A tryptophan on a helix near the start of the chain is the most distinctive residue of this site, which also offers leucines, an isoleucine and several charged side chains. The target is a bacterial addiction module toxin of the HicA family, and the binder is a nanobody, numbered sequentially along its chain. All structures here are models, and every effect on binding is a prediction drawn from them.

Target sequence: MARITPIHWRKLLKIFQAEACILVGQTGDHLELKKAGAKRRIVIPKYRDIPVFIIENNLKTAGISRKRYFELQQKV

Starting nanobody: QVQLQESGGGSVQAGGSLKLSCAASGRDFYTEPMGWFRQAPGQDREFVATILRVGVTRYADSVKGRFTISRDNAKNTGYLQMNSLKPEDTAVYYCAAVVFRLDDPDRPYLYWGQGTQVTVSS

Here is the predicted structure of the unmutated complex.
């Protein structure tokens, strides 16, 4: 099973944008995205290497499976 | 300053087609993504479609199979081909794009066009 590893915030932003997560704001060093049907906003910190637990929490919030995440990572 | 300008709206009979355009103008920028939203009278603005520079797309379920989003990266222009239009597609359509300025690439901003009216009559 492939493991999620830290990635740059711009790469993560592209992955979520491909899933129709829409940039709606910035607060300090974080981006805020919204996806229709999600109960909470998705928060992406502007880190060079985003920690895995943040990526996993964002995937849960956006309803994105691990399989879909890895597919998108190849495309963006 | 970057500006988004929609065009191609109008009135059409049900079953007809329209093609919307969204031109992003300015200097030293790129967009990622470009997308379309719509707002019908008395409703919240809703997502229609989005496209990345590499061509990855996503559509709202209500328009899948009828609408096609595309973009021309060299012209900084996005398109929405709308086929098999229905009266419920009547709305103001807004272009949206996330803009990265080359002089401040760590601060992307969401920009909106002013909207173009699409009216579908039975």
């Amino acid at each position: 099973m492939a493991r999620i590893t830290p990635i740059h915030w711009r790469k993560l932003l592209k992955i979520f944008q491909a899933e129709a997560c829409i940039l709606v704001g910035q607060t300090g060093d974080h981006l805020e995205l919204k996806k229709a049907g999600a109960k909470r906003r998705i928060v992406i910190p502007k880190y060079r290497d985003i920690p895995v637990f943040i990526i996993e929490n964002n995937l849960k919030t956006a309803g994105i499976s691990r399989k879909r995440y890895f597919e998108l990572q190849q495309k963006v | 300053q970057v500006q988004l300008q929609e065009s191609g709206g109008g009135s059409v009979q049900a079953g007809g087609s329209l093609k919307l355009s969204c031109a992003a103008s300015g200097r030293d920028f790129y967009t990622e993504p470009m997308g379309w939203f719509r707002q019908a009278p008395g409703q919240d603005r809703e997502f229609v479609a989005t496209i990345l520079r590499v061509g990855v797309t996503r559509y709202a379920d209500s328009v899948k199979g009828r609408f096609t989003i595309s973009r021309d990266n060299a012209k900084n222009t996005g398109y929405l081909q709308m086929n098999s239009l229905k009266p419920e597609d009547t709305a103001v359509y807004y272009c949206a794009a996330v803009v990265f300025r080359l002089d401040d690439p760590d601060r992307p901003y969401l920009y909106w066009g002013q909207g173009t009216q699409v009216t579908v009559s039975s």

In the starting model, the binder's CDR3 covers target W9, R10, L23 and L31. CDR1 meets target K14 and Q17, CDR2 reaches A18 to A20, K75 and V76, and framework F37 and F47 rest against target I22 and A20. Each variant is made from the best design so far.

## P33N and R58K

P33N and R58K together are expected to raise affinity greatly, and both are carried forward. In CDR1, asparagine lies against target Q17 as proline did. In CDR2, lysine keeps the salt bridge to target E19 without arginine's close approach to the like-charged K35. Reduced repulsion may help, but neighboring contacts also shift, and neither mutation can be credited alone.

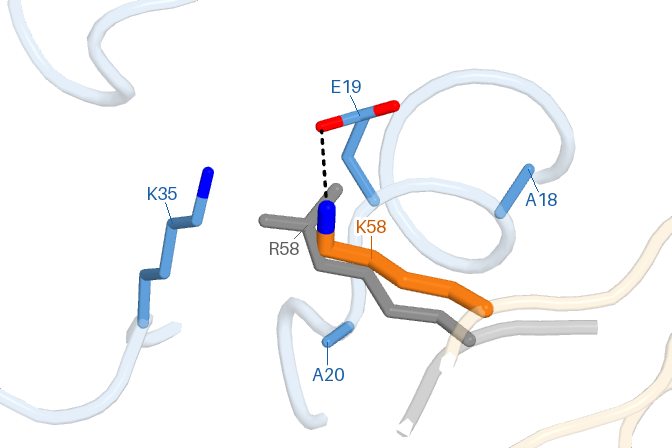
R58K near target E19, A20 and K35, with the old side chain gray, the new one orange and target residues blue. Only one of the repeated predictions is pictured each time, with dashes for its possible hydrogen bonds; the text counts only contacts that most of the models share.

## N33S and V54F

When N33S and V54F are introduced, predicted binding is much weakened. N33 lay against target Q17, while V54 in CDR2 only grazed K75 and V76. The variant has no reliable pose, so the effects of shrinking one side chain and enlarging the other cannot be separated.

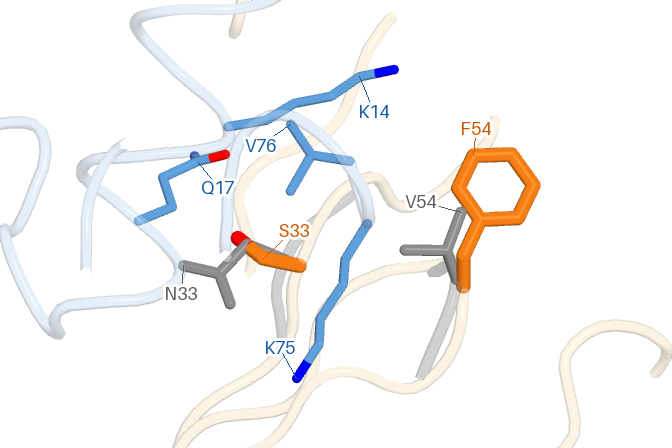
N33S and V54F laid onto the earlier pose, near target Q17, K75 and V76.

## Y30G and V54A

The computed affinity of the Y30G, V54A variant comes out far behind, and its placement is uncertain. Glycine removes a CDR1 hydrogen bond to target R10 and may loosen the loop, while alanine trims a marginal contact. Either could be responsible.

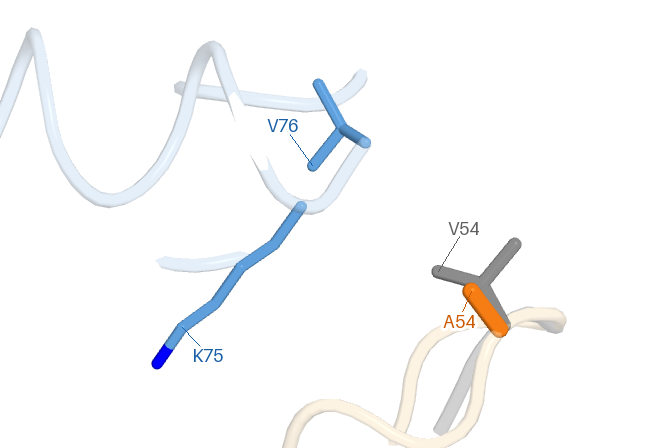
V54A overlaid on the earlier pose, beside target K75 and V76.

## K58S

K58S is expected to lower affinity sharply. Serine makes a hydrogen bond to the backbone of target A18, but gives up the salt bridge to E19 and the packing against E19 and A20. Position 58 appears to need a long, positive side chain.

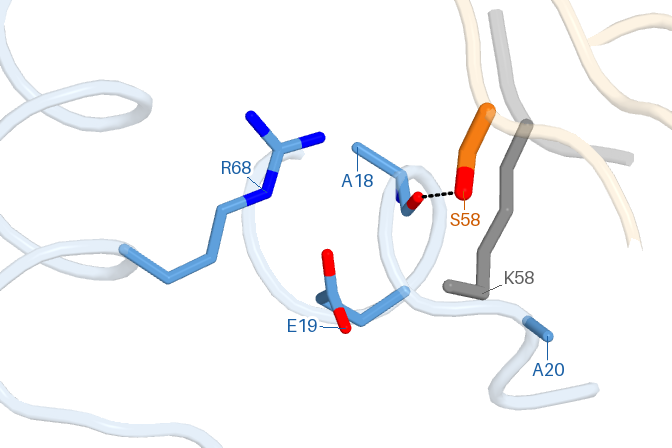
K58S with target A18, E19 and A20.

## N33D and R107T

With N33D and R107T, modelled binding is much poorer, and no dependable pose emerges. Aspartate adds a negative charge where asparagine met target Q17. Threonine removes a positive one from CDR3, where arginine only brushed target Q26 and K46.

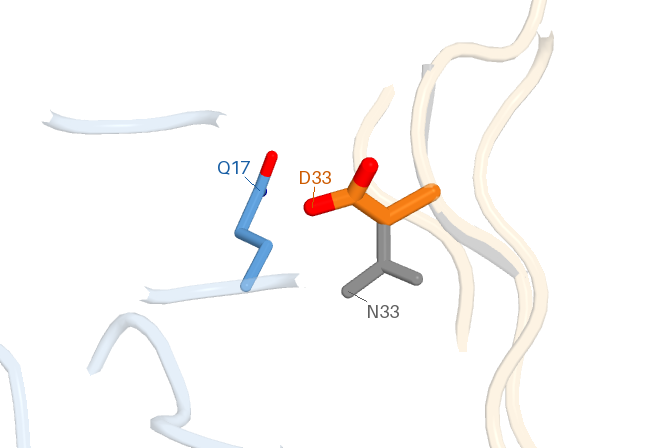
N33D placed on the earlier pose, beside target Q17.

## N33E and L110A

The N33E, L110A variant falls far behind in predicted affinity and cannot be placed with confidence. It again brings an acid to the position facing target Q17, and it shortens the CDR3 leucine that covered target L23. Both are plausible costs.

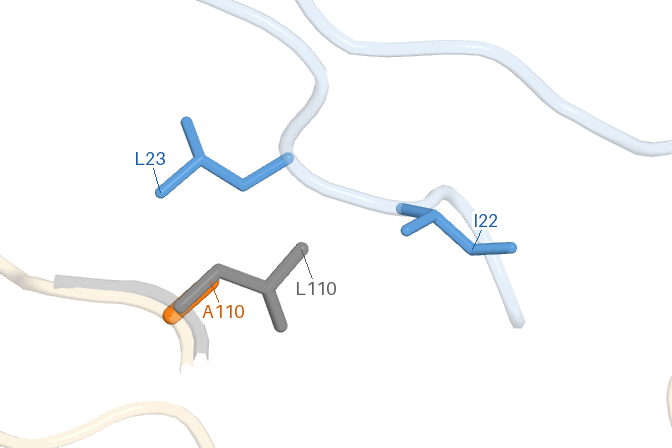
L110A overlaid on the earlier pose, near target I22 and L23.

## Y30F and Y109R

Y30F with Y109R is expected to reduce affinity greatly, leaving the pose unresolved. Phenylalanine lacks the hydroxyl suited to hydrogen bonding with target R10. Arginine puts a charge in CDR3 where tyrosine lightly touched the nonpolar target L23.

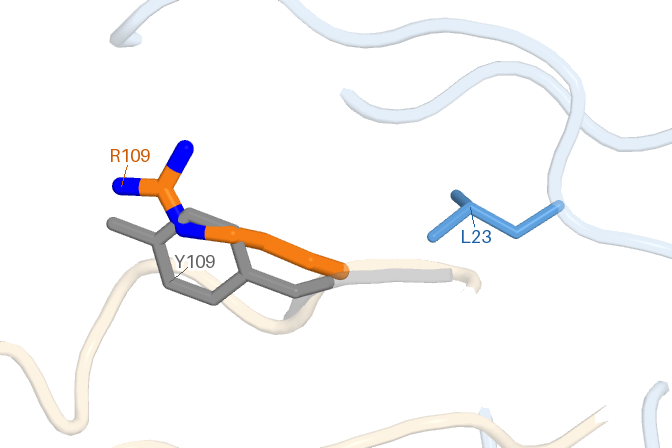
Y109R laid onto the earlier pose, beside target L23.

## F100E

When F100E is introduced into CDR3, predicted binding drops steeply. Phenylalanine lay against target W9 and R10, whereas glutamate forms a salt bridge with R10 and loses the packing. An exposed ion pair probably cannot repay the loss of an aromatic ring beside the tryptophan.

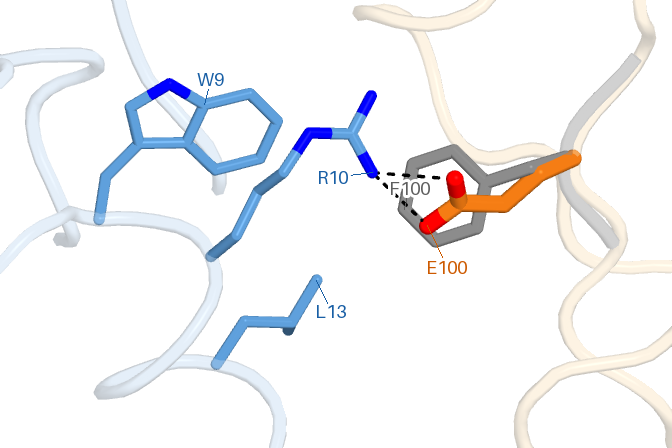
F100E with target W9, R10 and L13.

## P105L

The P105L variant comes out far behind in computed affinity, with no trustworthy pose. This CDR3 proline made a backbone hydrogen bond to target R10. Leucine could in principle do the same, so the loss may reflect proline's role in shaping the loop.

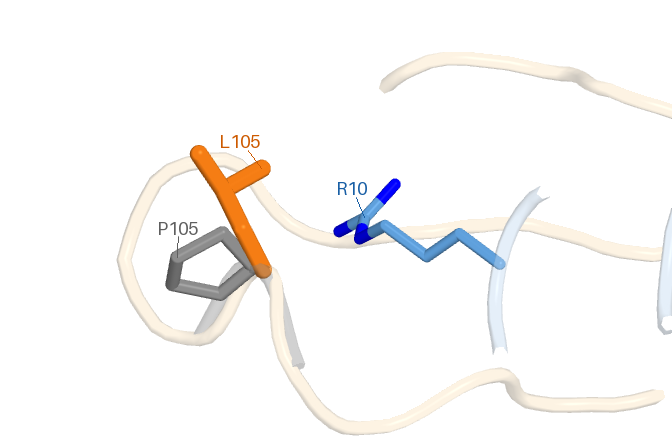
P105L placed on the earlier pose, next to target R10.

## N33W

N33W is expected to raise affinity, and the variant becomes the best design so far. Asparagine only lay against target Q17. Tryptophan keeps that contact, hydrogen bonds to the Q17 backbone and reaches I22, while binder T50 now meets target A20. The indole seems well suited to a spot offering both a backbone acceptor and nonpolar surface.

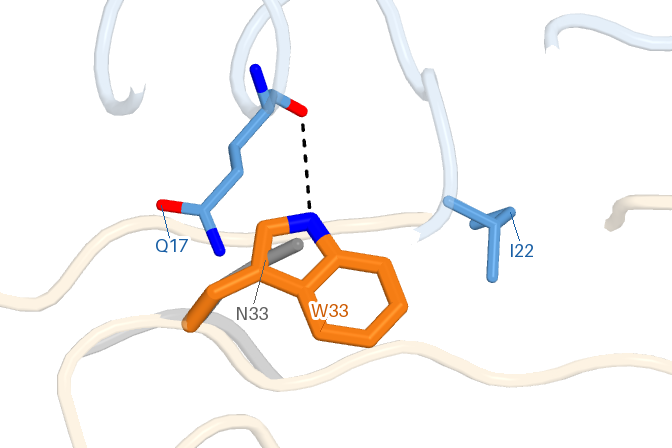
N33W with target Q17 and I22.

## W33R and L52Y

Introducing W33R and L52Y greatly weakens predicted binding and leaves the placement in doubt. Arginine replaces the ring that lay against target Q17 and I22. Tyrosine may be too bulky where the CDR2 leucine fitted against target K14, Q17 and A18.

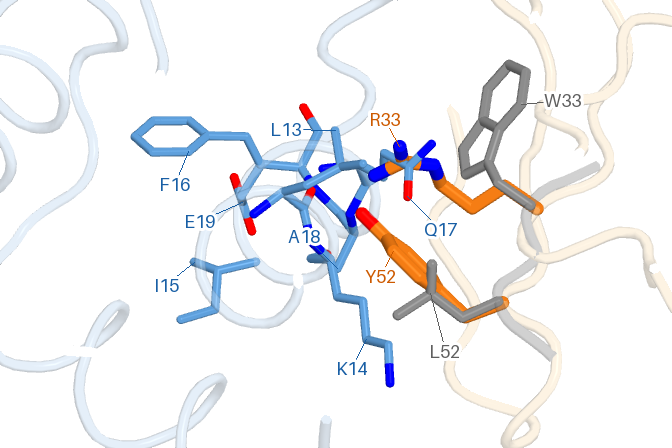
W33R and L52Y overlaid on the earlier pose, near target K14, Q17 and A18.

## T31V and R107I

The modelled affinity of the T31V, R107I variant comes out about even, and it is not carried forward. Neither side chain at CDR1 position 31 keeps steady contact with the target. Isoleucine only skims target Q26 and K46, where arginine rested against Q26, suggesting that this contact is dispensable.

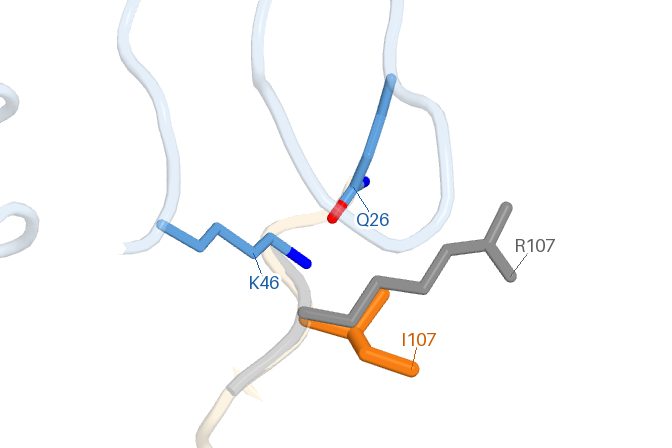
R107I with target Q26 and K46.

## T50A

T50A is expected to lower affinity severely, and the model finds no convincing pose. This CDR2 threonine touched target A20. Alanine removes both a methyl and a hydroxyl, and that small contact alone hardly explains so large an effect.

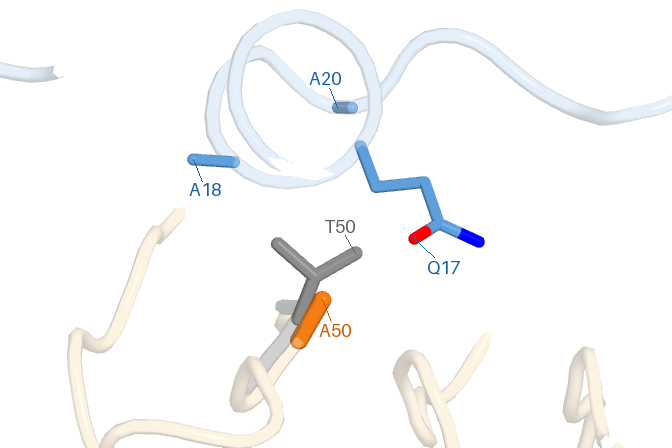
T50A laid onto the earlier pose, near target Q17, A18 and A20.

## E32R

With E32R, predicted binding is far weaker and the pose becomes uncertain. The CDR1 glutamate lay against target K14, on a helix that also carries R10. Reversing its charge probably creates repulsion, although no salt bridge was modelled there.

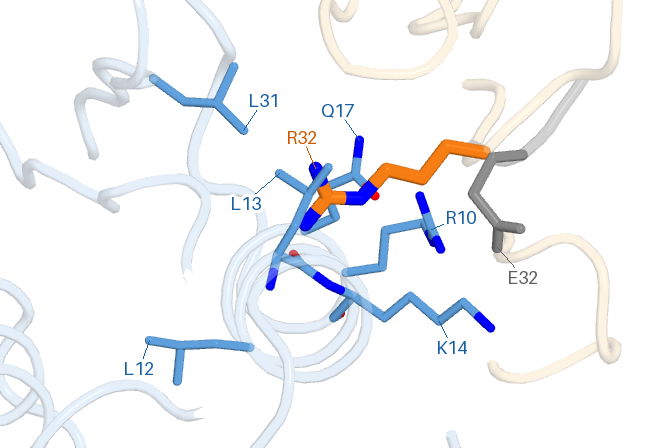
E32R overlaid on the earlier pose, among target R10, K14 and Q17.

## F100Y

The F100Y variant comes out level in computed affinity and is not kept. Phenylalanine by now only grazes target W9 and L13. Tyrosine leans against R10, and binder Y30 regains its hydrogen bond to that residue, while binder L52 loses contact with target Q17. Set beside F100E, this suggests that either aromatic ring will serve.

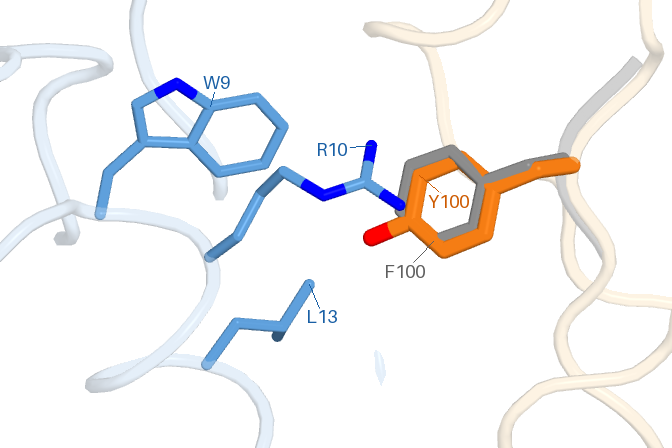
F100Y with target W9, R10 and L13.

## T50S and R107A

T50S with R107A is expected to leave affinity intact, and the best design so far stands. Serine gives up the contact with target A20 and just brushes Q17, while alanine largely withdraws from Q26. Binder V98 and F100 gain contacts with target L23 and W9. The contrast with T50A hints that the hydroxyl at position 50 matters more than the methyl, though the second mutation clouds the comparison.

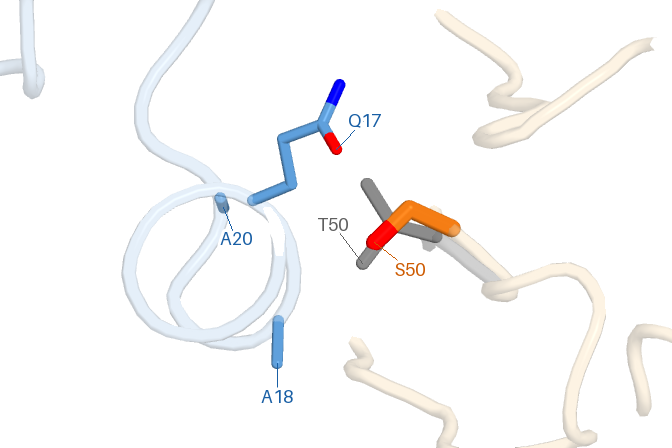
T50S with target Q17, A18 and A20.

## L52Q and V54E

When L52Q and V54E are introduced, modelled binding is greatly weakened and no firm pose remains. Glutamine puts a polar group where leucine covered target K14, Q17 and A18. Any attraction between the new glutamate and target K75, which valine scarcely reached, is apparently insufficient.

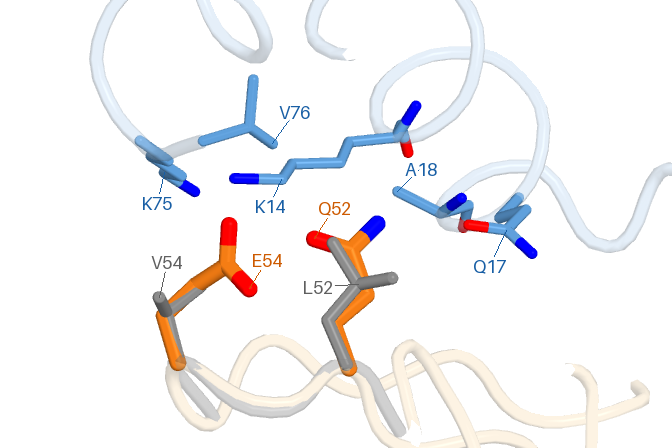
L52Q and V54E placed on the earlier pose, near target K14, Q17, A18 and K75.

## W33M and L52Q

The W33M, L52Q variant trails far behind in predicted affinity, again without a secure pose. Methionine is hydrophobic but cannot make tryptophan's hydrogen bond to the target Q17 backbone. Since glutamine also replaces the leucine on that helix, the cost cannot be assigned to one position.

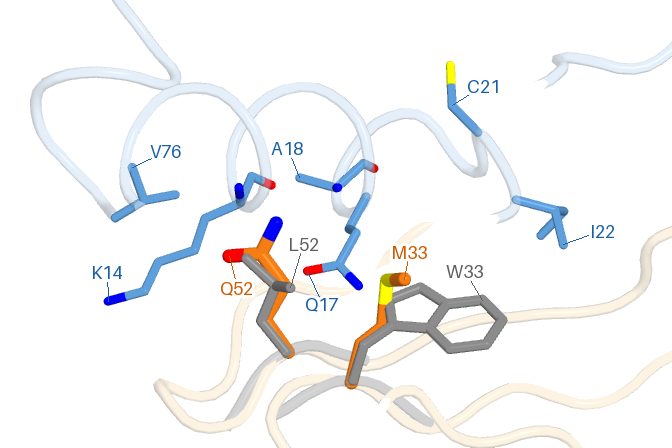
W33M and L52Q overlaid on the earlier pose, near target Q17, A18 and I22.

## E32W

E32W is expected to lower affinity substantially. Tryptophan keeps the contact with target K14 and adds a hydrogen bond to Q17, but binder L52 loses its contact with K14, and binder D106 its backbone hydrogen bond to target K46. The ring may displace its neighbors, and, like E32R, it removes an acid from beside a basic surface.

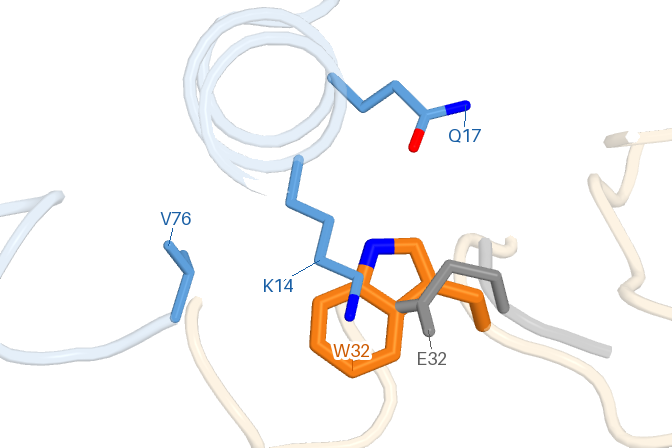
E32W with target K14, Q17 and V76.

## What the predictions favor

The best design overall carries P33W and R58K relative to the start. It has a confidently modelled interface and is predicted to bind far better than the starting nanobody.

Final nanobody: QVQLQESGGGSVQAGGSLKLSCAASGRDFYTEWMGWFRQAPGQDREFVATILRVGVTKYADSVKGRFTISRDNAKNTGYLQMNSLKPEDTAVYYCAAVVFRLDDPDRPYLYWGQGTQVTVSS

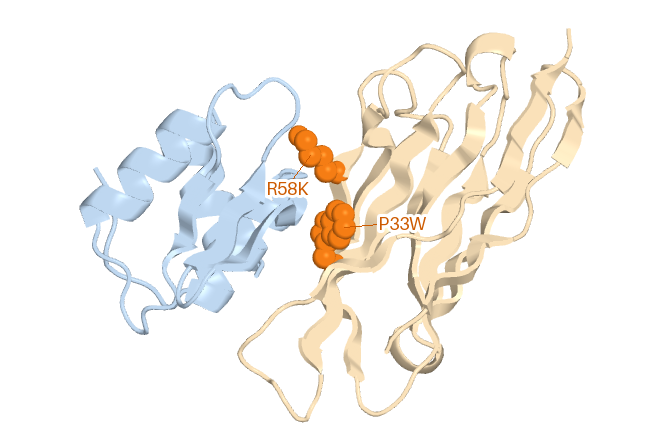
The final complex, with the target pale blue, the binder pale orange and side chains that differ from the start as orange spheres.

The predictions favor a binder with tryptophan at position 33, spanning target Q17 and I22, and lysine at 58, paired with target E19. They also favor glutamate at 32 beside target K14, a small hydroxyl-bearing residue at 50, an aromatic ring at 100 and proline at 105. Leucines at 52 and 110 cover target A18 and L23, although they were changed only alongside other positions.

Binder D106 forms a salt bridge with target R10, and P108 sits among target W9, L13, L23, Q26 and L31. Both look central, as does the framework contact with target A20 and I22, but none of these was varied. Binder positions 31 and 107 appear tolerant.

The changes to avoid are a positive or bulky side chain at 32, a short neutral one at 58, alanine at 50, leucine at 105 and an acid in place of the ring at 100. In these models, a new hydrogen bond or salt bridge does not make up for the packing or charge pairing it displaces.